# Designing a minibinder for an antibiotic biosynthesis monooxygenase

Our target is an antibiotic biosynthesis monooxygenase from Acidobacteriaceae, or possibly one domain of it. The site is a largely helical surface where hydrophobic side chains lie among charged and polar ones.

Target sequence: MPDNKVILLVEATVKPEHRHLIVAVANESLPLTAAEPGVEVFYQTVRQEDPNRLVFFEVFRSEAAHDFHMQQEYTRKVFKALEGRLDAPPAVTRLTEL

Starting binder sequence: MSLDEKMKKEIAKQGEPLRKAAEELRAKIKASGIAKNEEELKDMVASQLMFIGVPVLSGLLKQKGLEEEFFKYVDEIEEVVKEQIDKVFN

In silico complex, binder last:
Amino acid sequence: MPDNKVILLVEATVKPEHRHLIVAVANESLPLTAAEPGVEVFYQTVRQEDPNRLVFFEVFRSEAAHDFHMQQEYTRKVFKALEGRLDAPPAVTRLTEL
Amino acid sequence: MSLDEKMKKEIAKQGEPLRKAAEELRAKIKASGIAKNEEELKDMVASQLMFIGVPVLSGLLKQKGLEEEFFKYVDEIEEVVKEQIDKVFN
């Protein structure tokens, strides 16, 4: 089967006392992620009505591109920053392009 | 002095330049008119200061070959940043 784009909606509800730290760690990684050859879209956003609800919209060229991203130390650093700092389990939703 | 105590001391030294950065950020953001009130201004400055503080910690650790120790010291830089915000907005 040919590789198809991987389109993700990633949501995290962060503890308010750690919100700025988590966002700063994600921001430090962003230019490295953006430089990956397989990343087509990578938006780090927050819900306008709730500053503790992070929403990342991510598009990778293929499953291989997504796997590469997930193995990077700067990606793992973001996930480690989330450990113990969330008010709810994170949600990752795969989407299909219309 | 242990390596841990030396690293915590180096992180604490970042308080003064971070406080100065917070003062500059407060002035710029206030002048821009984008903050609705003091609480929002404080939050915006805190956000921007943490964007400075995290790379400062990362850079200190990289300089010493301790990149893998980031999470051992992340609470220290988080607290230093929060202390400077409190000093600027007290």
């Amino acid at each position: 089967m040919p590789d198809n784009k991987v389109i993700l909606l990633v949501e995290a509800t962060v503890k308010p006392e750690h919100r700025h730290l988590i966002v700063a760690v994600a921001n430090e990684s962003l230019p490295l992620t953006a430089a990956e050859p397989g990343v087509e879209v990578f938006y780090q956003t927050v819900r306008q009505e709730d500053p503790n609800r992070l929403v990342f919209f991510e598009v990778f060229r293929s499953e291989a591109a997504h796997d590469f991203h997930m193995q990077q130390e700067y990606t793992r650093k973001v996930f480690k920053a989330l450990e113990g700092r969330l008010d709810a389990p994170p949600a990752v939703t795969r989407l299909t392009e219309l | 002095m242990s390596l841990d105590e030396k690293m915590k001391k180096e992180i604490a030294k970042q308080g003064e330049p971070l406080r100065k950065a917070a003062e500059e950020l407060r002035a710029k953001i206030k002048a821009s008119g984008i903050a609705k009130n003091e609480e929002e201004l404080k939050d915006m400055v805190a956000s921007q200061l943490m964007f400075i503080g995290v790379p400062v910690l990362s850079g200190l650790l990289k300089q010493k070959g301790l990149e893998e120790e980031f999470f051992k010291y992340v609470d220290e830089i988080e607290e230093v940043v929060k202390e400077q915000i409190d000093k600027v907005f007290n």

The 90-residue binder faces the target with its second and third helices. All the complexes here are models, and every binding outcome is a prediction drawn from them. We compare each variant with the parent, the best design so far, which stays in place until a variant beats it.

## Helix 3 and its neighbors

We begin with D75G, at a binder aspartate that forms a salt bridge with target Arg85. Predicted binding is reduced. Glycine makes no steady contact, and binder Lys82 loses its hydrogen bond to the backbone of target Glu17. Losing the charge pair probably hurts, as may glycine's flexibility within a helix.

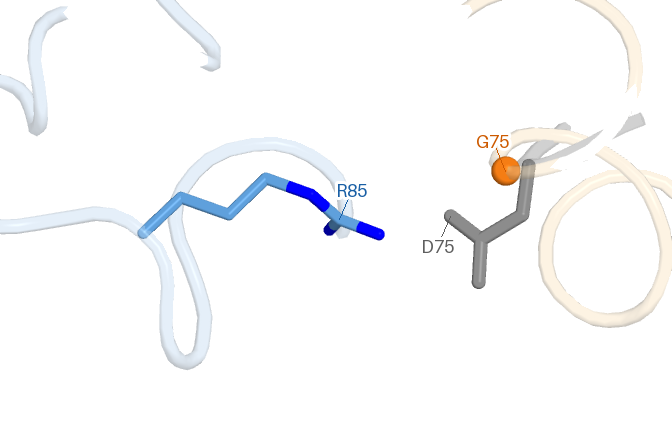
D75G beside target Arg85, with the old side chain gray, the new one orange and target residues blue, as in all the close-ups. Dashes in these pictures mark polar contacts in a single prediction; the text goes by what most predictions agree on, which may be fewer bonds.

In F71L+E78D, the original Phe71 lies against target Lys77, Lys80 and Ala81, while Glu78 hydrogen-bonds to target His18 and touches Leu21. Here predicted binding is reduced. Leu71 reaches only Lys80, and Asp78 keeps Leu21 but misses His18. Shorter reach may be responsible, though we cannot say at which position.

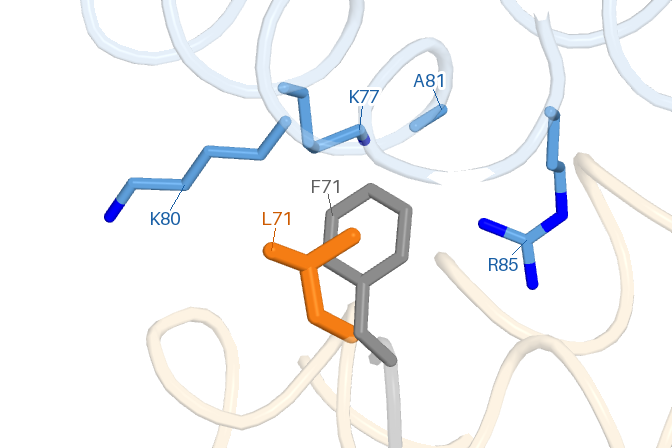
F71L with target Lys77, Lys80, Ala81 and Arg85.

E68K+D75E changes a loop glutamate close to the like-charged target Glu73, along with the partner of target Arg85. The pair reduces predicted binding. Neither new residue makes a steady contact, and the hydrogen bonds to target His18 and Glu17 disappear. Keeping a negative charge at 75 does not, by itself, secure the salt bridge.

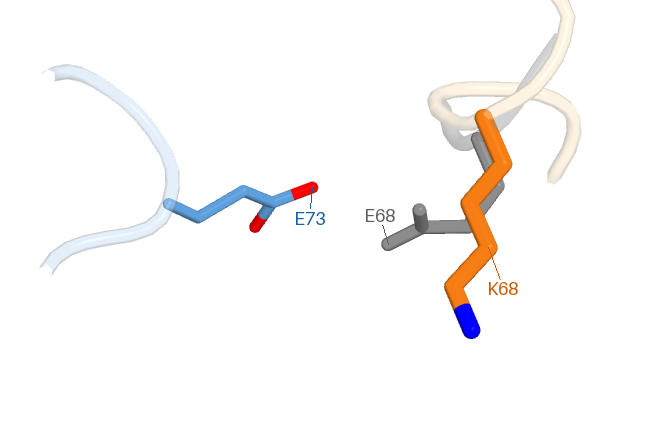
E68K near target Glu73.

Next is S47V+E78K. Ser47 rests on target His20, and Glu78 meets target His18 and Leu21. Predicted binding is sharply reduced, and the model cannot place the binder reliably. A branched side chain beside His20 or the charge reversal at 78 could be the cause.

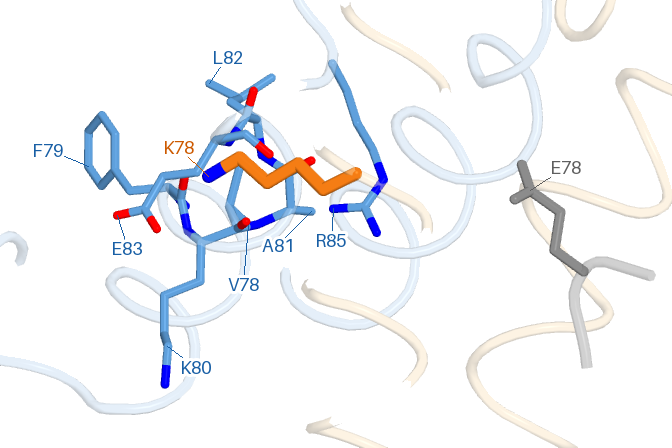
E78K laid onto the parent's pose, with target Val78, Phe79, Lys80, Ala81, Leu82, Glu83 and Arg85.

F70L+E78D alters that glutamate again, together with the ring that contacts target Val25 and Lys77. Predicted binding is greatly reduced, leaving the docking uncertain. The earlier variant containing Asp78 suffered less, which suggests that position 70 tolerates leucine less well than 71 does.

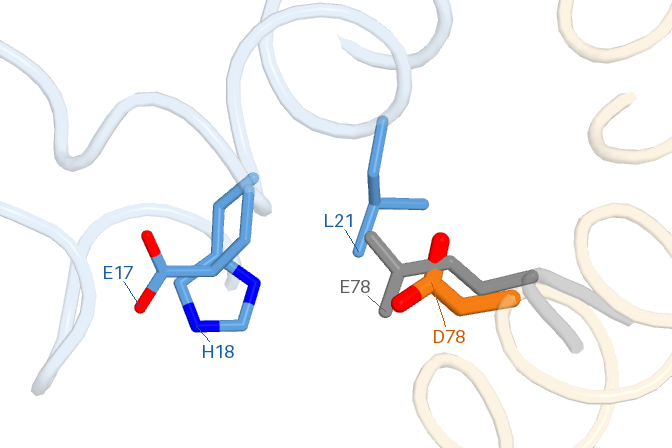
E78D with target Glu17, His18 and Leu21.

## Helix 2 and the hydrophobic patch

A46L replaces an alanine that only grazes target His20. Predicted binding is improved, and this variant becomes the parent. Leucine settles against the histidine, and binder Ser47 gains a hydrogen bond to it. Better coverage of His20 apparently outweighs the loss of binder contacts from Met50 to Ala24, Asp75 to Arg85 and Glu78 to His18.

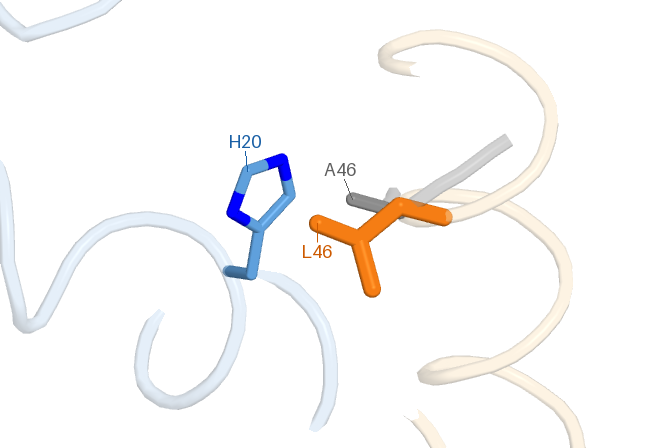
A46L beside target His20.

One turn along, M50R changes the methionine lying on target His20 and Leu21. We find predicted binding strongly reduced, with no dependable pose. Arginine would probably bury a charge where methionine offers a flexible, nonpolar surface.

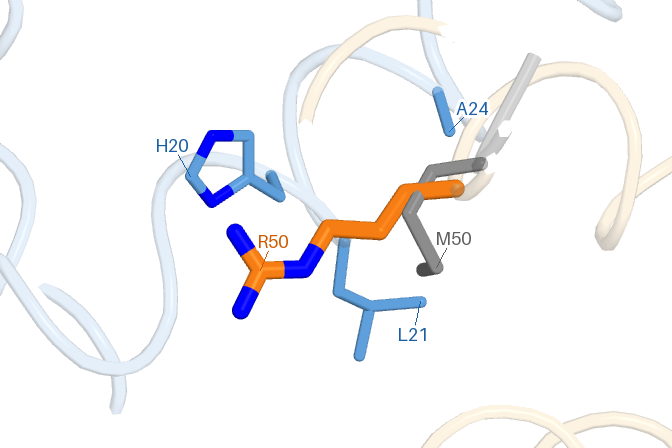
M50R laid onto the parent's pose, with target His20, Leu21 and Ala24.

F51Q+F71S replaces the ring against target Val23, Ala24 and Asn27, and the ring against target Lys77, Lys80 and Ala81. Predicted binding is much reduced, and the binder's position becomes unclear. Both helices give up hydrophobic surface, so either replacement might be responsible.

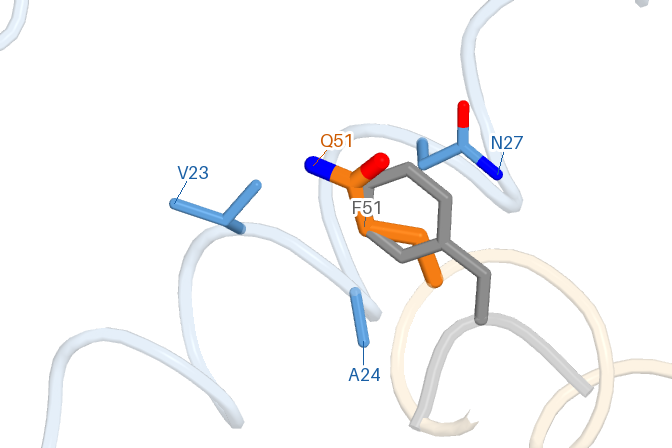
F51Q laid onto the parent's pose, with target Val23, Ala24 and Asn27.

Now consider D43S+F70I. Asp43 forms a salt bridge with target Arg19 and a hydrogen bond with His20, while Phe70 covers target Val25 and Lys77. Predicted binding is heavily reduced, and no trustworthy complex emerges. Serine lacks the charge and isoleucine the flat ring, and either could matter.

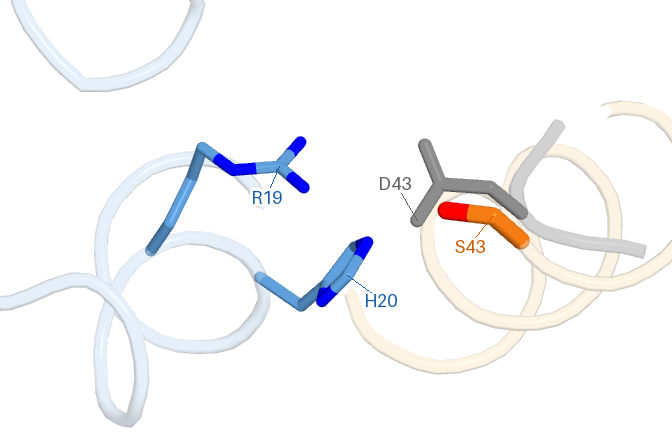
D43S laid onto the parent's pose, with target Arg19 and His20.

## The outer surface and the interface rim

L3K+I34S changes residues in helix 1 and a loop, neither in steady contact with the target. Predicted binding is improved, so we carry both forward. The new residues also stay clear of the target, and contacts do not explain the gain. A more polar surface may suit the binder's own fold.

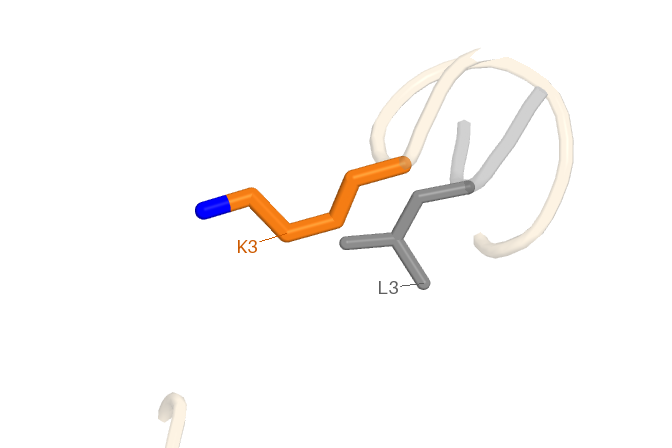
L3K, with no target residue close enough to draw.

In this parent, Ser58 hydrogen-bonds to target Glu28 and Lys77, and Glu78 again bonds to target His18 while touching Leu21. With S58E+E78H, predicted binding is essentially unchanged, and we keep the parent. Glu58 forms a salt bridge with Lys77 but sits near the like-charged Glu28. His78 retains only Leu21, and binder Val54 loses target Val25 and Glu28. Gains and losses may cancel.

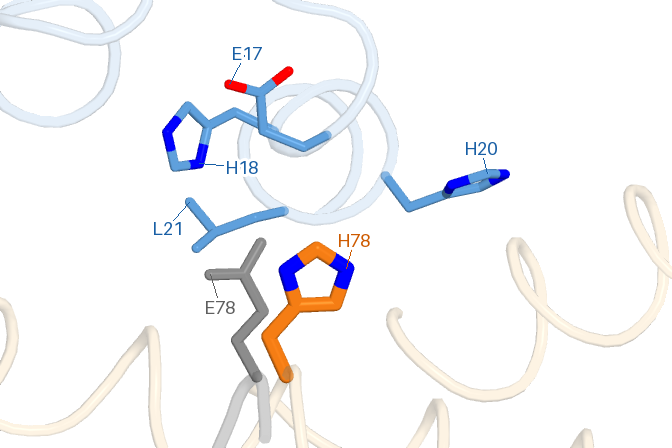
E78H with target Glu17, His18, His20 and Leu21.

S58Y+F70Y puts tyrosines in place of that serine and the phenylalanine on target Val25 and Lys77. Predicted binding is markedly reduced. Both tyrosines touch Lys77, but the serine's hydrogen bonds and the ring's contact with Val25 are gone. Binder Val54 and Phe71 also lose target Glu28 and Ala81, respectively, perhaps because the added bulk shifts the fit.

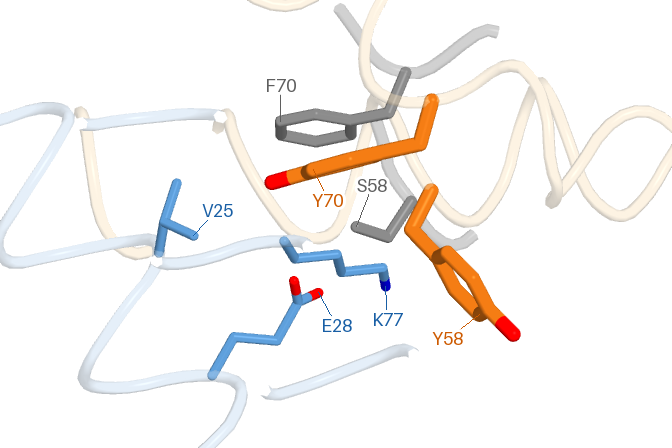
F70Y and S58Y with target Val25, Glu28 and Lys77.

## Across both contact helices

F51Y+F70P changes the ring on target Val23, Ala24 and Asn27, and the one on target Val25 and Lys77. Predicted binding is severely reduced, without a credible pose. Proline may disrupt helix 3, although the extra hydroxyl at 51 could also contribute.

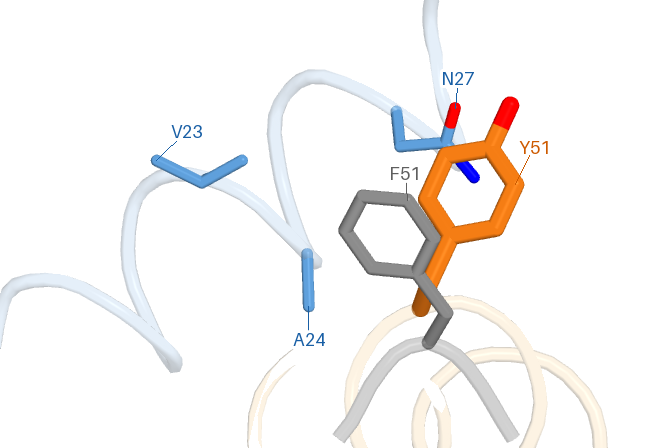
F51Y laid onto the parent's pose, with target Val23, Ala24 and Asn27.

For P55K+V74L, we start from a proline against target Glu28 and a valine against target Leu21. This time predicted binding is improved, giving us a new parent. Leu74 keeps Leu21 and extends to target Ala81 and Arg85, while Lys55 only brushes Glu28. Binder Phe51 trades target Val23 for Glu28, and Phe71 leaves Ala81. Fuller packing at 74 or a more regular helix without proline could explain the gain.

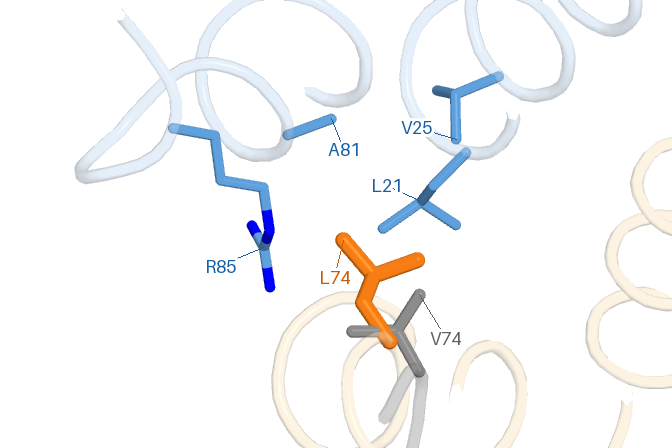
V74L with target Leu21, Val25, Ala81 and Arg85.

D43I+F71R replaces the partner of target Arg19 and His20, and a ring now touching only target Lys80. Predicted binding is drastically reduced, and the placement is unreliable. Isoleucine cannot make aspartate's polar bonds, and arginine may be repelled by the target's lysines.

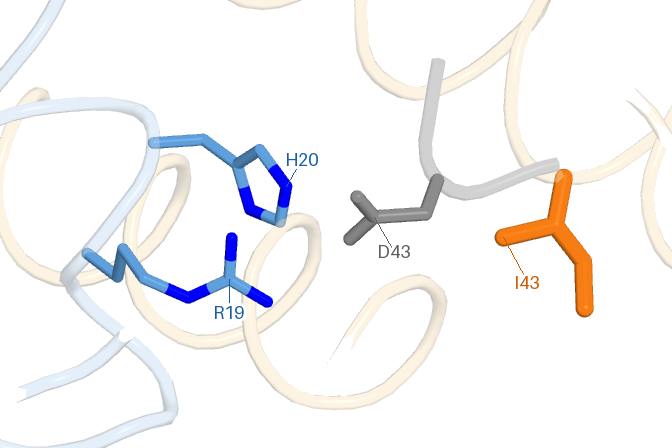
D43I laid onto the parent's pose, with target Arg19 and His20.

D75H takes us back to the salt bridge with target Arg85, which is present in this parent. Predicted binding is reduced. Histidine makes only a glancing contact with the arginine, probably because it offers no negative charge.

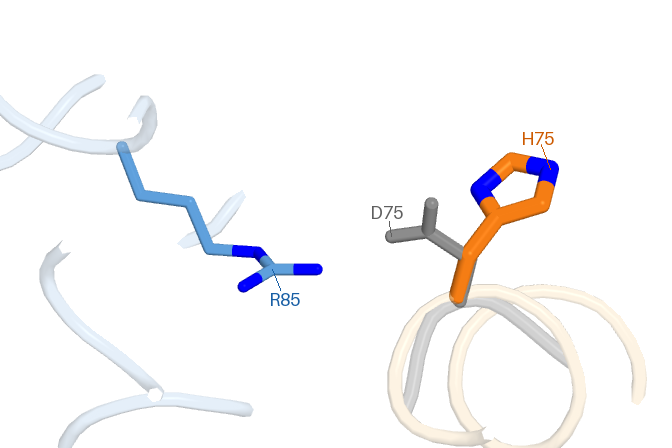
D75H beside target Arg85.

G15P+F71A changes a helix 1 glycine with no steady target contact and the ring on target Lys80. Predicted binding is about the same, so the parent stays. Pro15 remains away from the target, and Ala71 still touches Lys80. The ring seems dispensable here, perhaps because binder Leu74 now covers target Ala81.

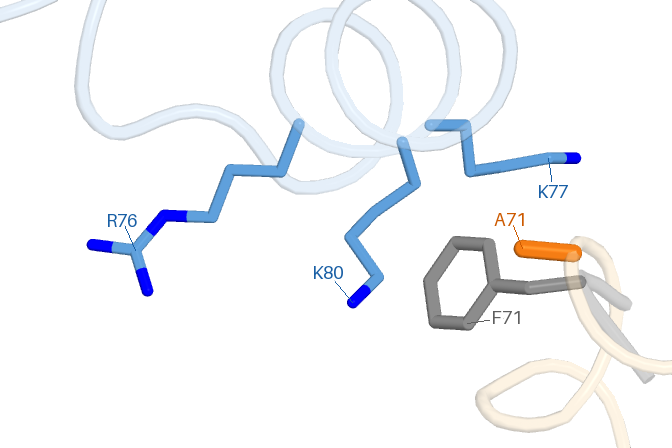
F71A with target Arg76, Lys77 and Lys80.

In V54L+E67P, the original valine sits against target Ala24, Val25 and Glu28, and the loop glutamate lightly touches target Glu73. Predicted binding is greatly reduced, with no convincing docking. Leucine may overfill a snug space, or proline may distort the loop.

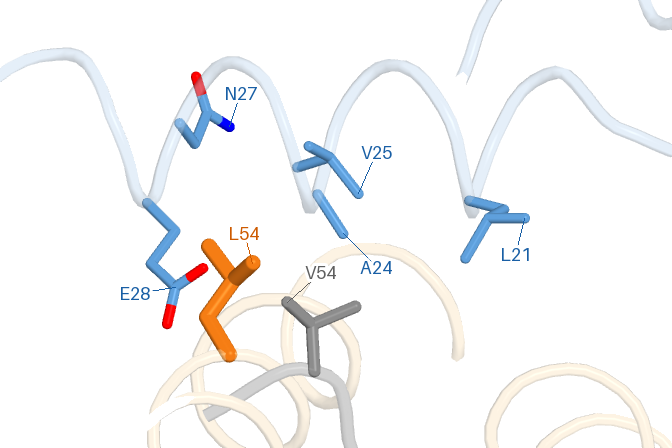
V54L laid onto the parent's pose, with target Leu21, Ala24, Val25, Asn27 and Glu28.

F51L+K55L replaces the ring on target Ala24, Asn27 and Glu28, and the lysine skimming Glu28. Predicted binding is practically unchanged, and the parent stands. Leu51 preserves the ring's contacts and Leu55 leans on Glu28, while binder Ser47 loses its hydrogen bond to target His20. A nonpolar side chain at 51 may suffice without being aromatic.

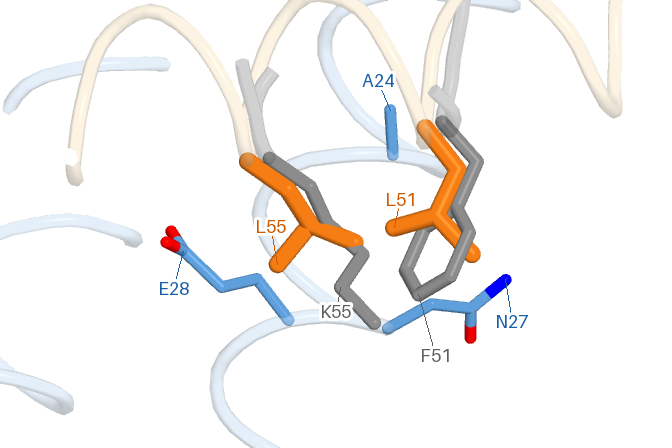
F51L and K55L with target Ala24, Asn27 and Glu28.

## The whole interface

The best design carries L3K+I34S+A46L+P55K+V74L. Its predicted binding is greatly improved over the start, and its interface is modeled with confidence.

Final binder sequence: MSKDEKMKKEIAKQGEPLRKAAEELRAKIKASGSAKNEEELKDMVLSQLMFIGVKVLSGLLKQKGLEEEFFKYLDEIEEVVKEQIDKVFN

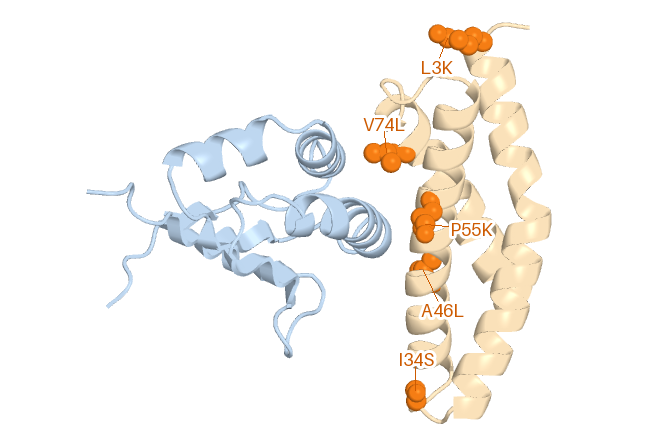
The final complex, with the target pale blue, the binder pale orange and side chains that differ from the start as orange spheres.

So what does this target want? The predictions favor a nonpolar center over target Leu21, Ala24 and Val25, supplied by binder Met50, Phe51, Val54, Phe70 and Leu74. Leucine at 46 adds coverage of target His20, the clearest gain from a single replacement. Every variant changing Val54 or Phe70 fares far worse, though each also carries another replacement. Leucine at 51 and alanine at 71 appear tolerable in the combinations tried.

Around that center, the predictions favor binder aspartates at 43 and 75, facing target Arg19 and Arg85, and small hydrogen-bonding serines at 47 and 58, facing target His20 and Glu28. Binder Glu78 and Lys82 reach target His18 and the Glu17 backbone, although the His18 bond seems negotiable.

The predictions argue against a positive charge at 50 and, less directly, against one at 71 or 78, polar replacements at 51, bulky rings at 58, and proline at 67 or 70. They favor filling the available space with nonpolar side chains while keeping the surrounding charge pairs within reach.